# Designing a minibinder against ferrochelatase

This site on Spiruromorpha ferrochelatase posed a problem of mixed chemistry. Aliphatic side chains from strands and a helix lay among lysines, an arginine, aspartates and loops with polar backbone groups. A binder had to cover nonpolar surface while leaving charged and polar groups either paired or in contact with water.

Target sequence: MKQRHQMILSVVPPFYDHELYIKAILKHLNSALKRFQAPPQVIIVSYHGIPLSYQSSGDPYGFQCKHTTKLLREGWQTSKCDLITTFQSRFGPGEWLKPYTEDTVLQLAKHGVKRIMVISPGFFSDCLETTEELELQLADSFRKHGGEEFVYVPCLNDTTEAIDILESLSRKHIQCFL

Starting binder, a helical protein of 66 residues: SSEEEMARIEAAVAKLANGEELTPEEQEILQRLAEGKDNRPVARRLVDKYEDDPAAQAILLRIMNQ

A model of the two together, with the target as the first chain:
């Protein structure tokens, strides 16, 4: 049985640096600004975690996530706000990729950050790991520890932008045959 | 130099994390960072450096994005 180093690629889109993908995420972030009374201070770009041993074994996943966040940060021109990479959904014991989303948000609240936005771009569609974990539980933790405004930005789901990304990828494959 | 600027910001953040009193020079450096007059590339590097120390990173991010 062949070991697969690419199991994580099915979670993180293979288009982590694709222009349409970055534009779609930035559009969603900008649209969510309307939900704030005052501009967010930090944007948490939260990705599904993996065991640290996978990265030590050469898995590029963590680098790809940080690169996506870097591209989003470069495209973010709307306000004075930092975008940072975090990892969510740890399962079981042992070391997972850091920083952890839950711990990061807790420390932001404890140290006086009042307004944050959270997005999970590695998930194409919303699920329990985005709605229950981020939208509900993480928001409660932030507010409980001194935070004030918490906005979860929904995944692309079936938006026009999501369909455009999928269509662009499909056309590229068809054109390679023609 | 940007290395000296980084070290001064780091010292000030560590003092804040420990509840220690800042010198006037440290207060001025953090105030310049808060006002956006400092090297944003230096601040960016520090945020990345402290990704494994969420408390220090949170203090830095609060100061930078008041």
């Amino acid at each position: 049985m062949k070991q697969r180093h690419q199991m994580i690629l099915s979670v993180v889109p293979p288009f982590y640096d694709h222009e349409l993908y970055i534009k779609a995420i930035l559009k969603h972030l900008n649209s969510a600004l309307k939900r704030f009374q005052a501009p967010p201070q930090v944007i948490i770009v939260s990705y599904h975690g993996i065991p640290l041993s996978y990265q030590s074994s050469g898995d590029p996943y963590g680098f790809q996530c940080k690169h996506t966040t870097k591209l989003l940060r470069e495209g973010w021109q709307t306000s004075k706000c930092d975008l940072i990479t975090t990892f969510q959904s740890r399962f079981g014991p042992g070391e997972w990729l850091k920083p952890y989303t839950e711990d990061t948000v807790l420390q932001l609240a404890k140290h006086g950050v009042k307004r944050i936005m959270v997005i999970s771009p590695g998930f194409f569609s919303d699920c329990l790991e985005t709605t229950e974990e981020l939208e509900l539980q993480l928001a409660d933790s932030f507010r409980k520890h001194g935070g004030e405004e918490f906005v979860y930005v929904p995944c692309l789901n079936d938006t026009t932008e999501a369909i455009d990304i999928l269509e662009s990828l499909s056309r590229k494959h068809i054109q390679c045959f023609l | 130099s940007s290395e000296e600027e980084m070290a001064r910001i780091e010292a000030a953040v560590a003092k804040l994390a420990n509840g220690e009193e800042l010198t006037p020079e440290e207060q001025e450096i953090l105030q310049r960072l808060a006002e956006g007059k400092d090297n944003r590339p230096v601040a960016r590097r520090l945020v990345d450096k402290y990704e494994d120390d969420p408390a220090a990173q949170a203090i830095l991010l609060r100061i930078m994005n008041q």

Every structure here was modelled, and every binding outcome was predicted from the modelled interface rather than measured. Each mutant was made from, and compared with, the best design so far, called the incumbent. All swaps were in the binder.

## V13I/D48R/E51A

Bearing V13I/D48R/E51A, the binder was predicted to bind far less strongly than the starting design. Its loop residue E51 had formed a salt bridge with target K66, which alanine could not make. V13 in helix 1 and D48 in helix 3 had lacked steady target contacts. The bridge was an obvious suspect, but the mutant could not be placed reliably and the swaps were not separated.

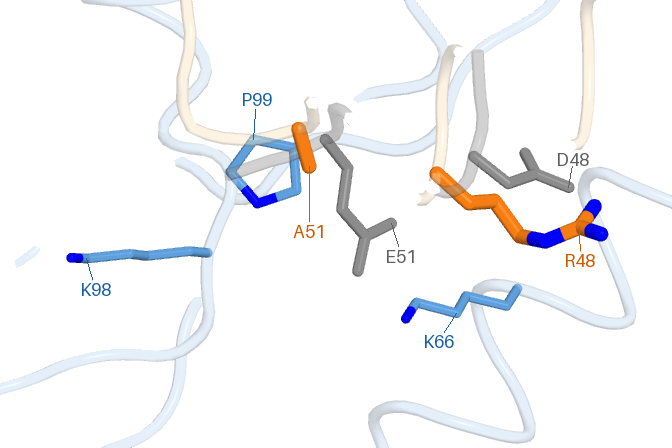
E51A and D48R are laid onto the earlier pose near target K66, K98 and P99, with old side chains gray, new ones orange and target residues blue. The close-ups each come from a single predicted structure, whose polar contacts are dashed; the description keeps to bonds found in a majority of the models.

## A34Q/E51K/R62H

With A34Q/E51K/R62H, binding was expected to be severely compromised, and no dependable binding geometry emerged. In the incumbent, the backbone of A34 in helix 2 had hydrogen-bonded to target K80, and R62 in helix 4 to the backbone of target H111. Histidine may have been too short to replace that arginine, while E51K probably turned attraction to target K66 into repulsion.

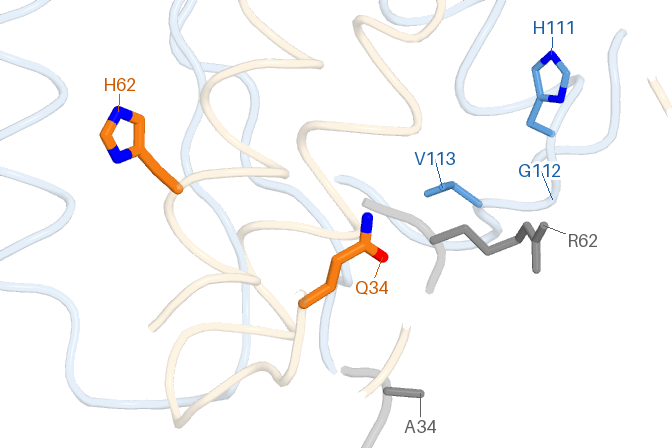
R62H and A34Q are superimposed on the earlier pose, with target H111, G112 and V113.

## R40Y

On swapping in R40Y, predicted binding stayed about level. The arginine in helix 3 had sat near the like charge of target K80, whereas tyrosine only grazed target R73 and D82. Removing the charge apparently bought little, and the starting design remained the incumbent.

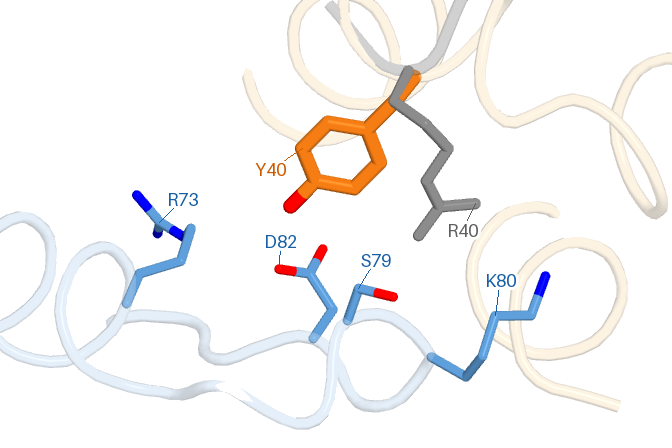
R40Y is shown with target R73, S79, K80 and D82.

## A34I/E51D/A55V

Predicted affinity after A34I/E51D/A55V was greatly reduced. Aspartate kept the charge of E51 but was a methylene shorter, perhaps too short to reach target K66. The other swaps put branched side chains at A34, beside target K80, and at A55 in helix 4, which had brushed target Q107 and H111. Without a trustworthy complex, lost reach and crowding could not be distinguished.

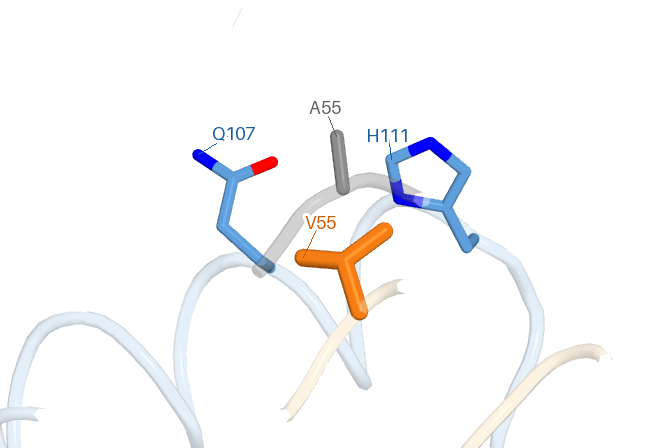
A55V is shown with target Q107 and H111.

## E35D/L61R/M64I

Mutant E35D/L61R/M64I was modelled as a much poorer binder, with no clear placement. L61 in helix 4 had nestled against target V42, D82, I84 and L108. Arginine plausibly paid a heavy cost for bringing charge into this largely nonpolar patch, despite the nearby aspartate. The accompanying swaps could also have mattered, since both lay by target K80: E35 in helix 2 had skimmed it, and the M64 backbone had hydrogen-bonded to it.

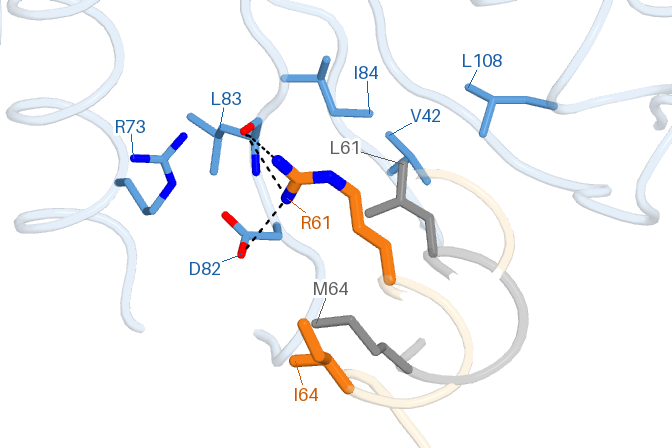
L61R and M64I are shown with target V42, R73, D82, I84 and L108.

## A34V/E51D/L61W

With A34V/E51D/L61W in place, the binder was predicted to bind far worse, and its position was uncertain. Tryptophan was hydrophobic but may have been too large for the space leucine had filled by target V42, I84 and L108. The shortened acid at binder position 51 and the branching at 34 offered competing explanations.

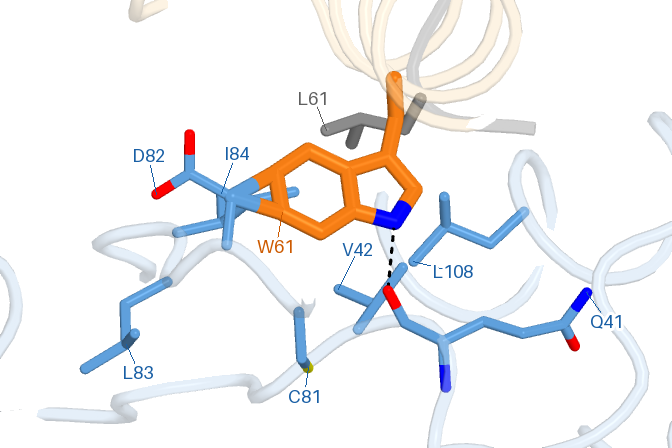
L61W is shown among target residues including V42, D82, I84 and L108.

## V47W/A58D/I59V

Carrying V47W/A58D/I59V, the binder was computed to bind much more weakly. In helix 4, A58 had rested against target Q107, L108 and H111, and I59 against H111. V47 in helix 3 had only just reached target I84. Burying an aspartate beside L108 seemed costly, although the bulky tryptophan or smaller valine could have contributed, and no reliable structure settled the matter.

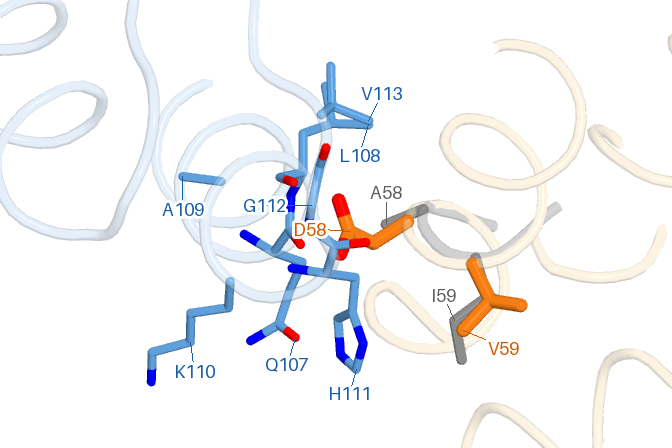
A58D and I59V are overlaid on the earlier pose beside target residues Q107 through V113.

## A34N/A55V/Q66R

Once A34N/A55V/Q66R was introduced, binding was expected to suffer badly, and the mutant found no convincing orientation. Binder A34 had engaged target K80 through its backbone, while A55 had made only glancing contacts, as had the terminal Q66 with target Q41 and R115. These contacts did not explain so large a loss.

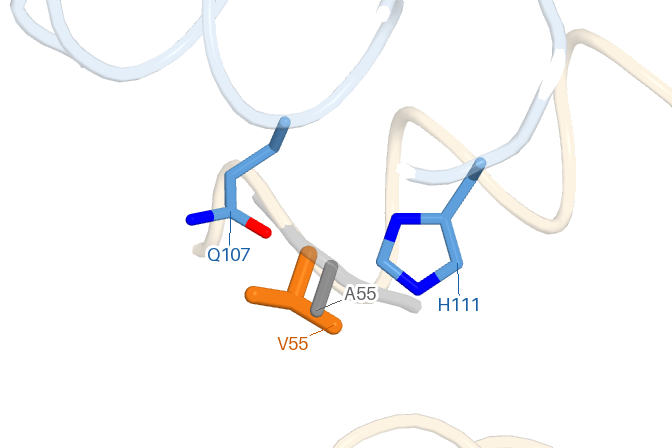
A55V appears beside target Q107 and H111.

## A43L

With A43L, predicted binding went up, and this mutant became the incumbent. Neither alanine nor leucine at this helix 3 position touched the target steadily. Elsewhere, binder R40 gained packing against target K80 and hydrogen bonds to the backbones of K80 and C81. Binder M64 and N65 lost backbone hydrogen bonds to target K80 and Q41, respectively. The leucine presumably acted indirectly, perhaps by adjusting how helix 3 sat within the binder.

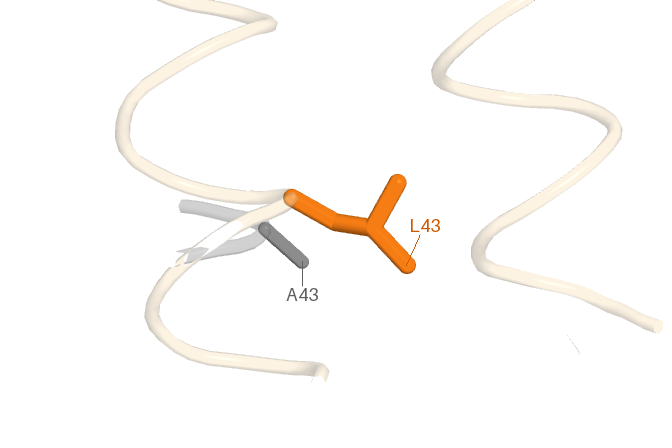
A43L is shown with no target residue near enough to draw.

## R44H/L61I/R62E

Computed affinity after R44H/L61I/R62E fell far below that of the new incumbent, leaving no credible complex. R44 in helix 3 had formed a salt bridge with target D82, which a shorter, mostly neutral histidine would struggle to keep. R62 had hydrogen-bonded to the backbones of target H111 and G112, and glutamate lacked its donor groups. Isoleucine also changed the shape presented to the nonpolar patch, so no single swap could be blamed.

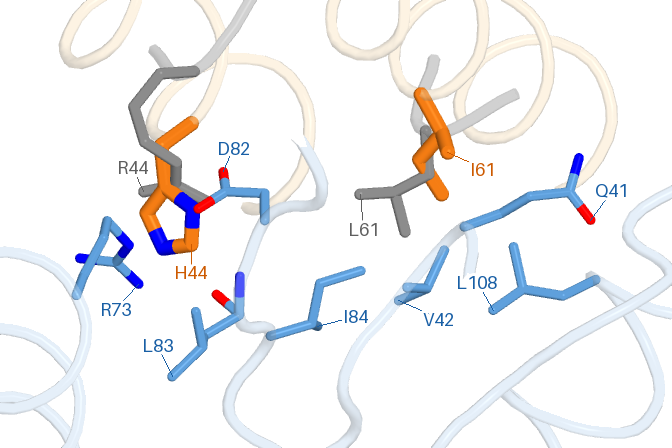
R44H and L61I are shown with target V42, R73, D82, I84 and L108.

## L61P

Mutant L61P behaved in the prediction as a severely compromised binder, with no well-defined placement. Proline lacked both leucine's reach toward target V42, I84 and L108 and the amide hydrogen that a regular helix needs. This lone swap showed that the position was sensitive, whether through lost packing, distortion of helix 4 or both.

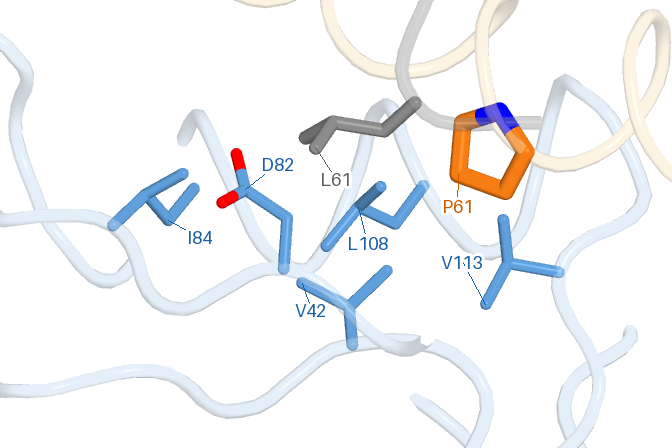
L61P is laid onto the earlier pose with target V42, D82, I84, L108 and V113.

## R40K/D52N/R62K

With R40K/D52N/R62K in place, the binder was predicted to bind about as well as the incumbent, which was retained. Both lysines lost the arginines' hydrogen bonds to the target backbone, although K62 still lay against target G112 and V113. Binder loop residue 52 loosened its contact with target K98, and E51 stopped packing against target P99. Those hydrogen bonds therefore seemed dispensable, at least in this combination, which kept both positive charges.

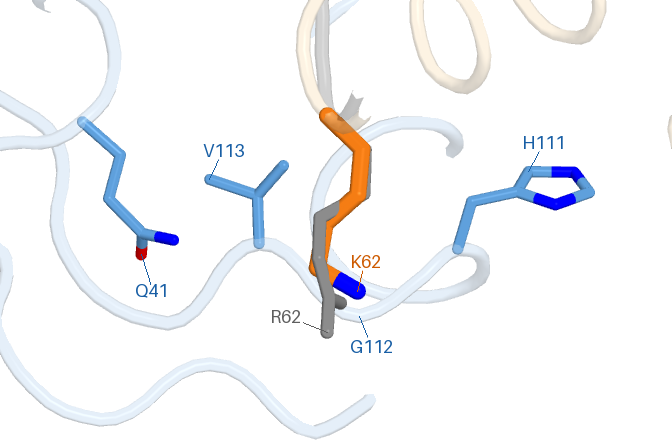
R62K is shown with target Q41, H111, G112 and V113.

## K37E/R45E/P54A

Bearing K37E/R45E/P54A, the binder was predicted to bind more strongly, and all three swaps joined A43L in the incumbent. Alanine at position 54 in helix 4 met target D103 and Q107, as proline had. Positions 37 and 45 in helix 3 had no steady target contact before or after, and binder R40 lost its hydrogen bond to the target C81 backbone. The contacts thus left the gain unexplained. A more negative binder may have suited this lysine-rich site, but no swap was tested alone.

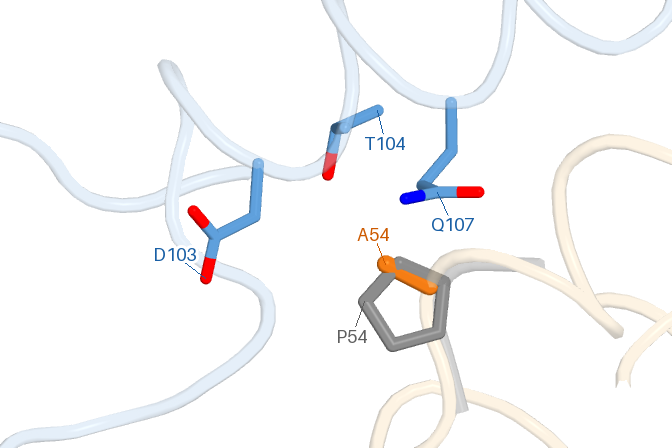
P54A is shown with target D103, T104 and Q107.

## I29L

When I29L was made, expected binding was essentially untouched. Neither isomer at this helix 2 position made a lasting target contact, consistent with a conservative change outside the interface. The swap was not kept.

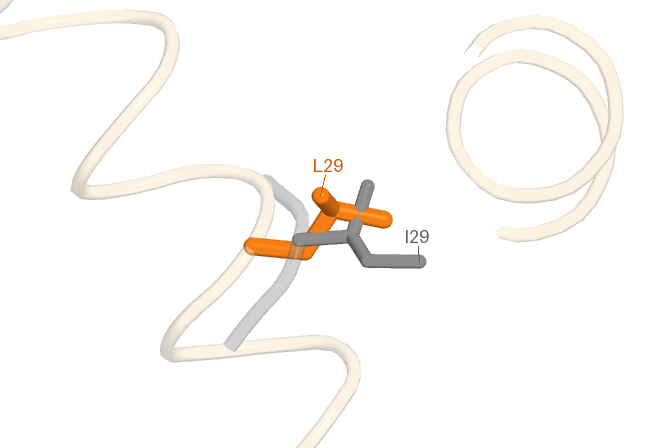
I29L is shown without target residues, none being close enough to draw.

## E51R

With E51R, predicted binding dropped sharply. Arginine still lay against target P99, but the salt bridge with target K66 gave way to a pair of like charges. Binder R44 and L61 also lost packing against target D82, while binder Q57 gained contact with P99. This isolated swap supported the inference that charge pairing with K66 mattered.

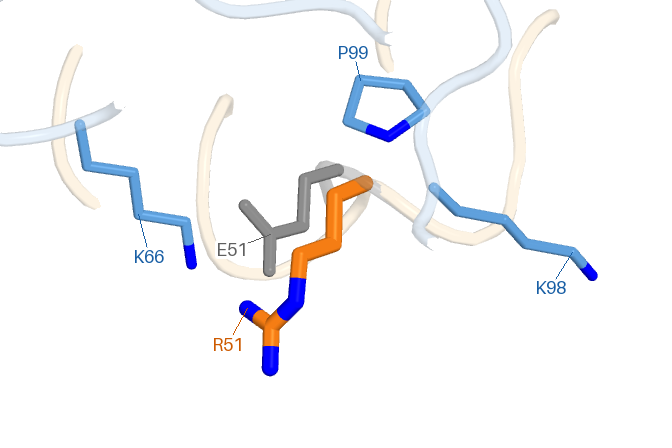
E51R is shown with target K66, K98 and P99.

## A55R

Modelled affinity after A55R was reduced. Alanine had packed against target Q107, and arginine reached H111 as well, so added contact did not ensure a better outcome. The cost of confining and partly desolvating a long, charged side chain may have outweighed it.

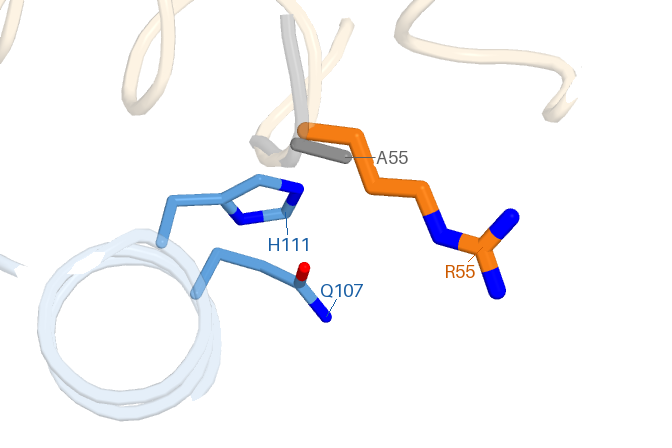
A55R is shown with target Q107 and H111.

## The final design and the target's preferences

The best design carried K37E/A43L/R45E/P54A. It had a confidently modelled interface and was predicted to bind better than the start.

Final sequence: SSEEEMARIEAAVAKLANGEELTPEEQEILQRLAEGEDNRPVLRELVDKYEDDAAAQAILLRIMNQ

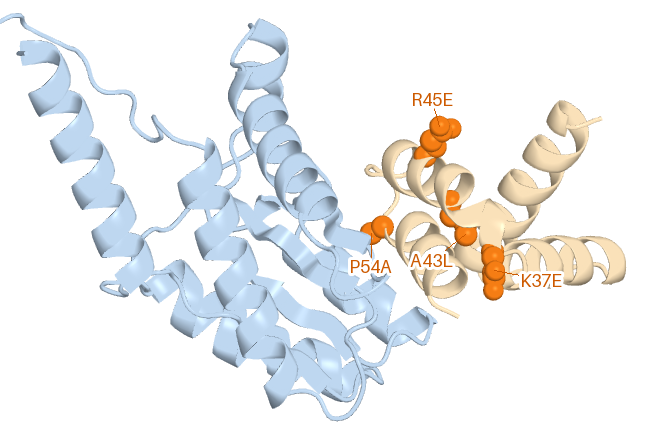
The final complex is shown with the target pale blue, the binder pale orange and the side chains changed by K37E/A43L/R45E/P54A as orange spheres.

The predictions favored keeping glutamate at binder position 51, opposite target K66, and leucine at 61, against target V42, I84 and L108. Every mutant altering either fared far worse, although only E51R and L61P were tested alone. Alanine was preferred to arginine at 55. Evidence from combined swaps also suggested, less firmly, keeping binder A34 and A58 small and binder R44 paired with target D82.

Binder positions 40 and 62 met target loops and tolerated lysine in place of arginine. The predicted gains came from leucine at 43 and from glutamates at 37 and 45 together with alanine at 54, mostly outside direct contact. Overall, the predictions favored tuning these supporting positions while avoiding positive charge opposite target K66, and proline, charge or excess bulk where helix 4 covered the nonpolar patch.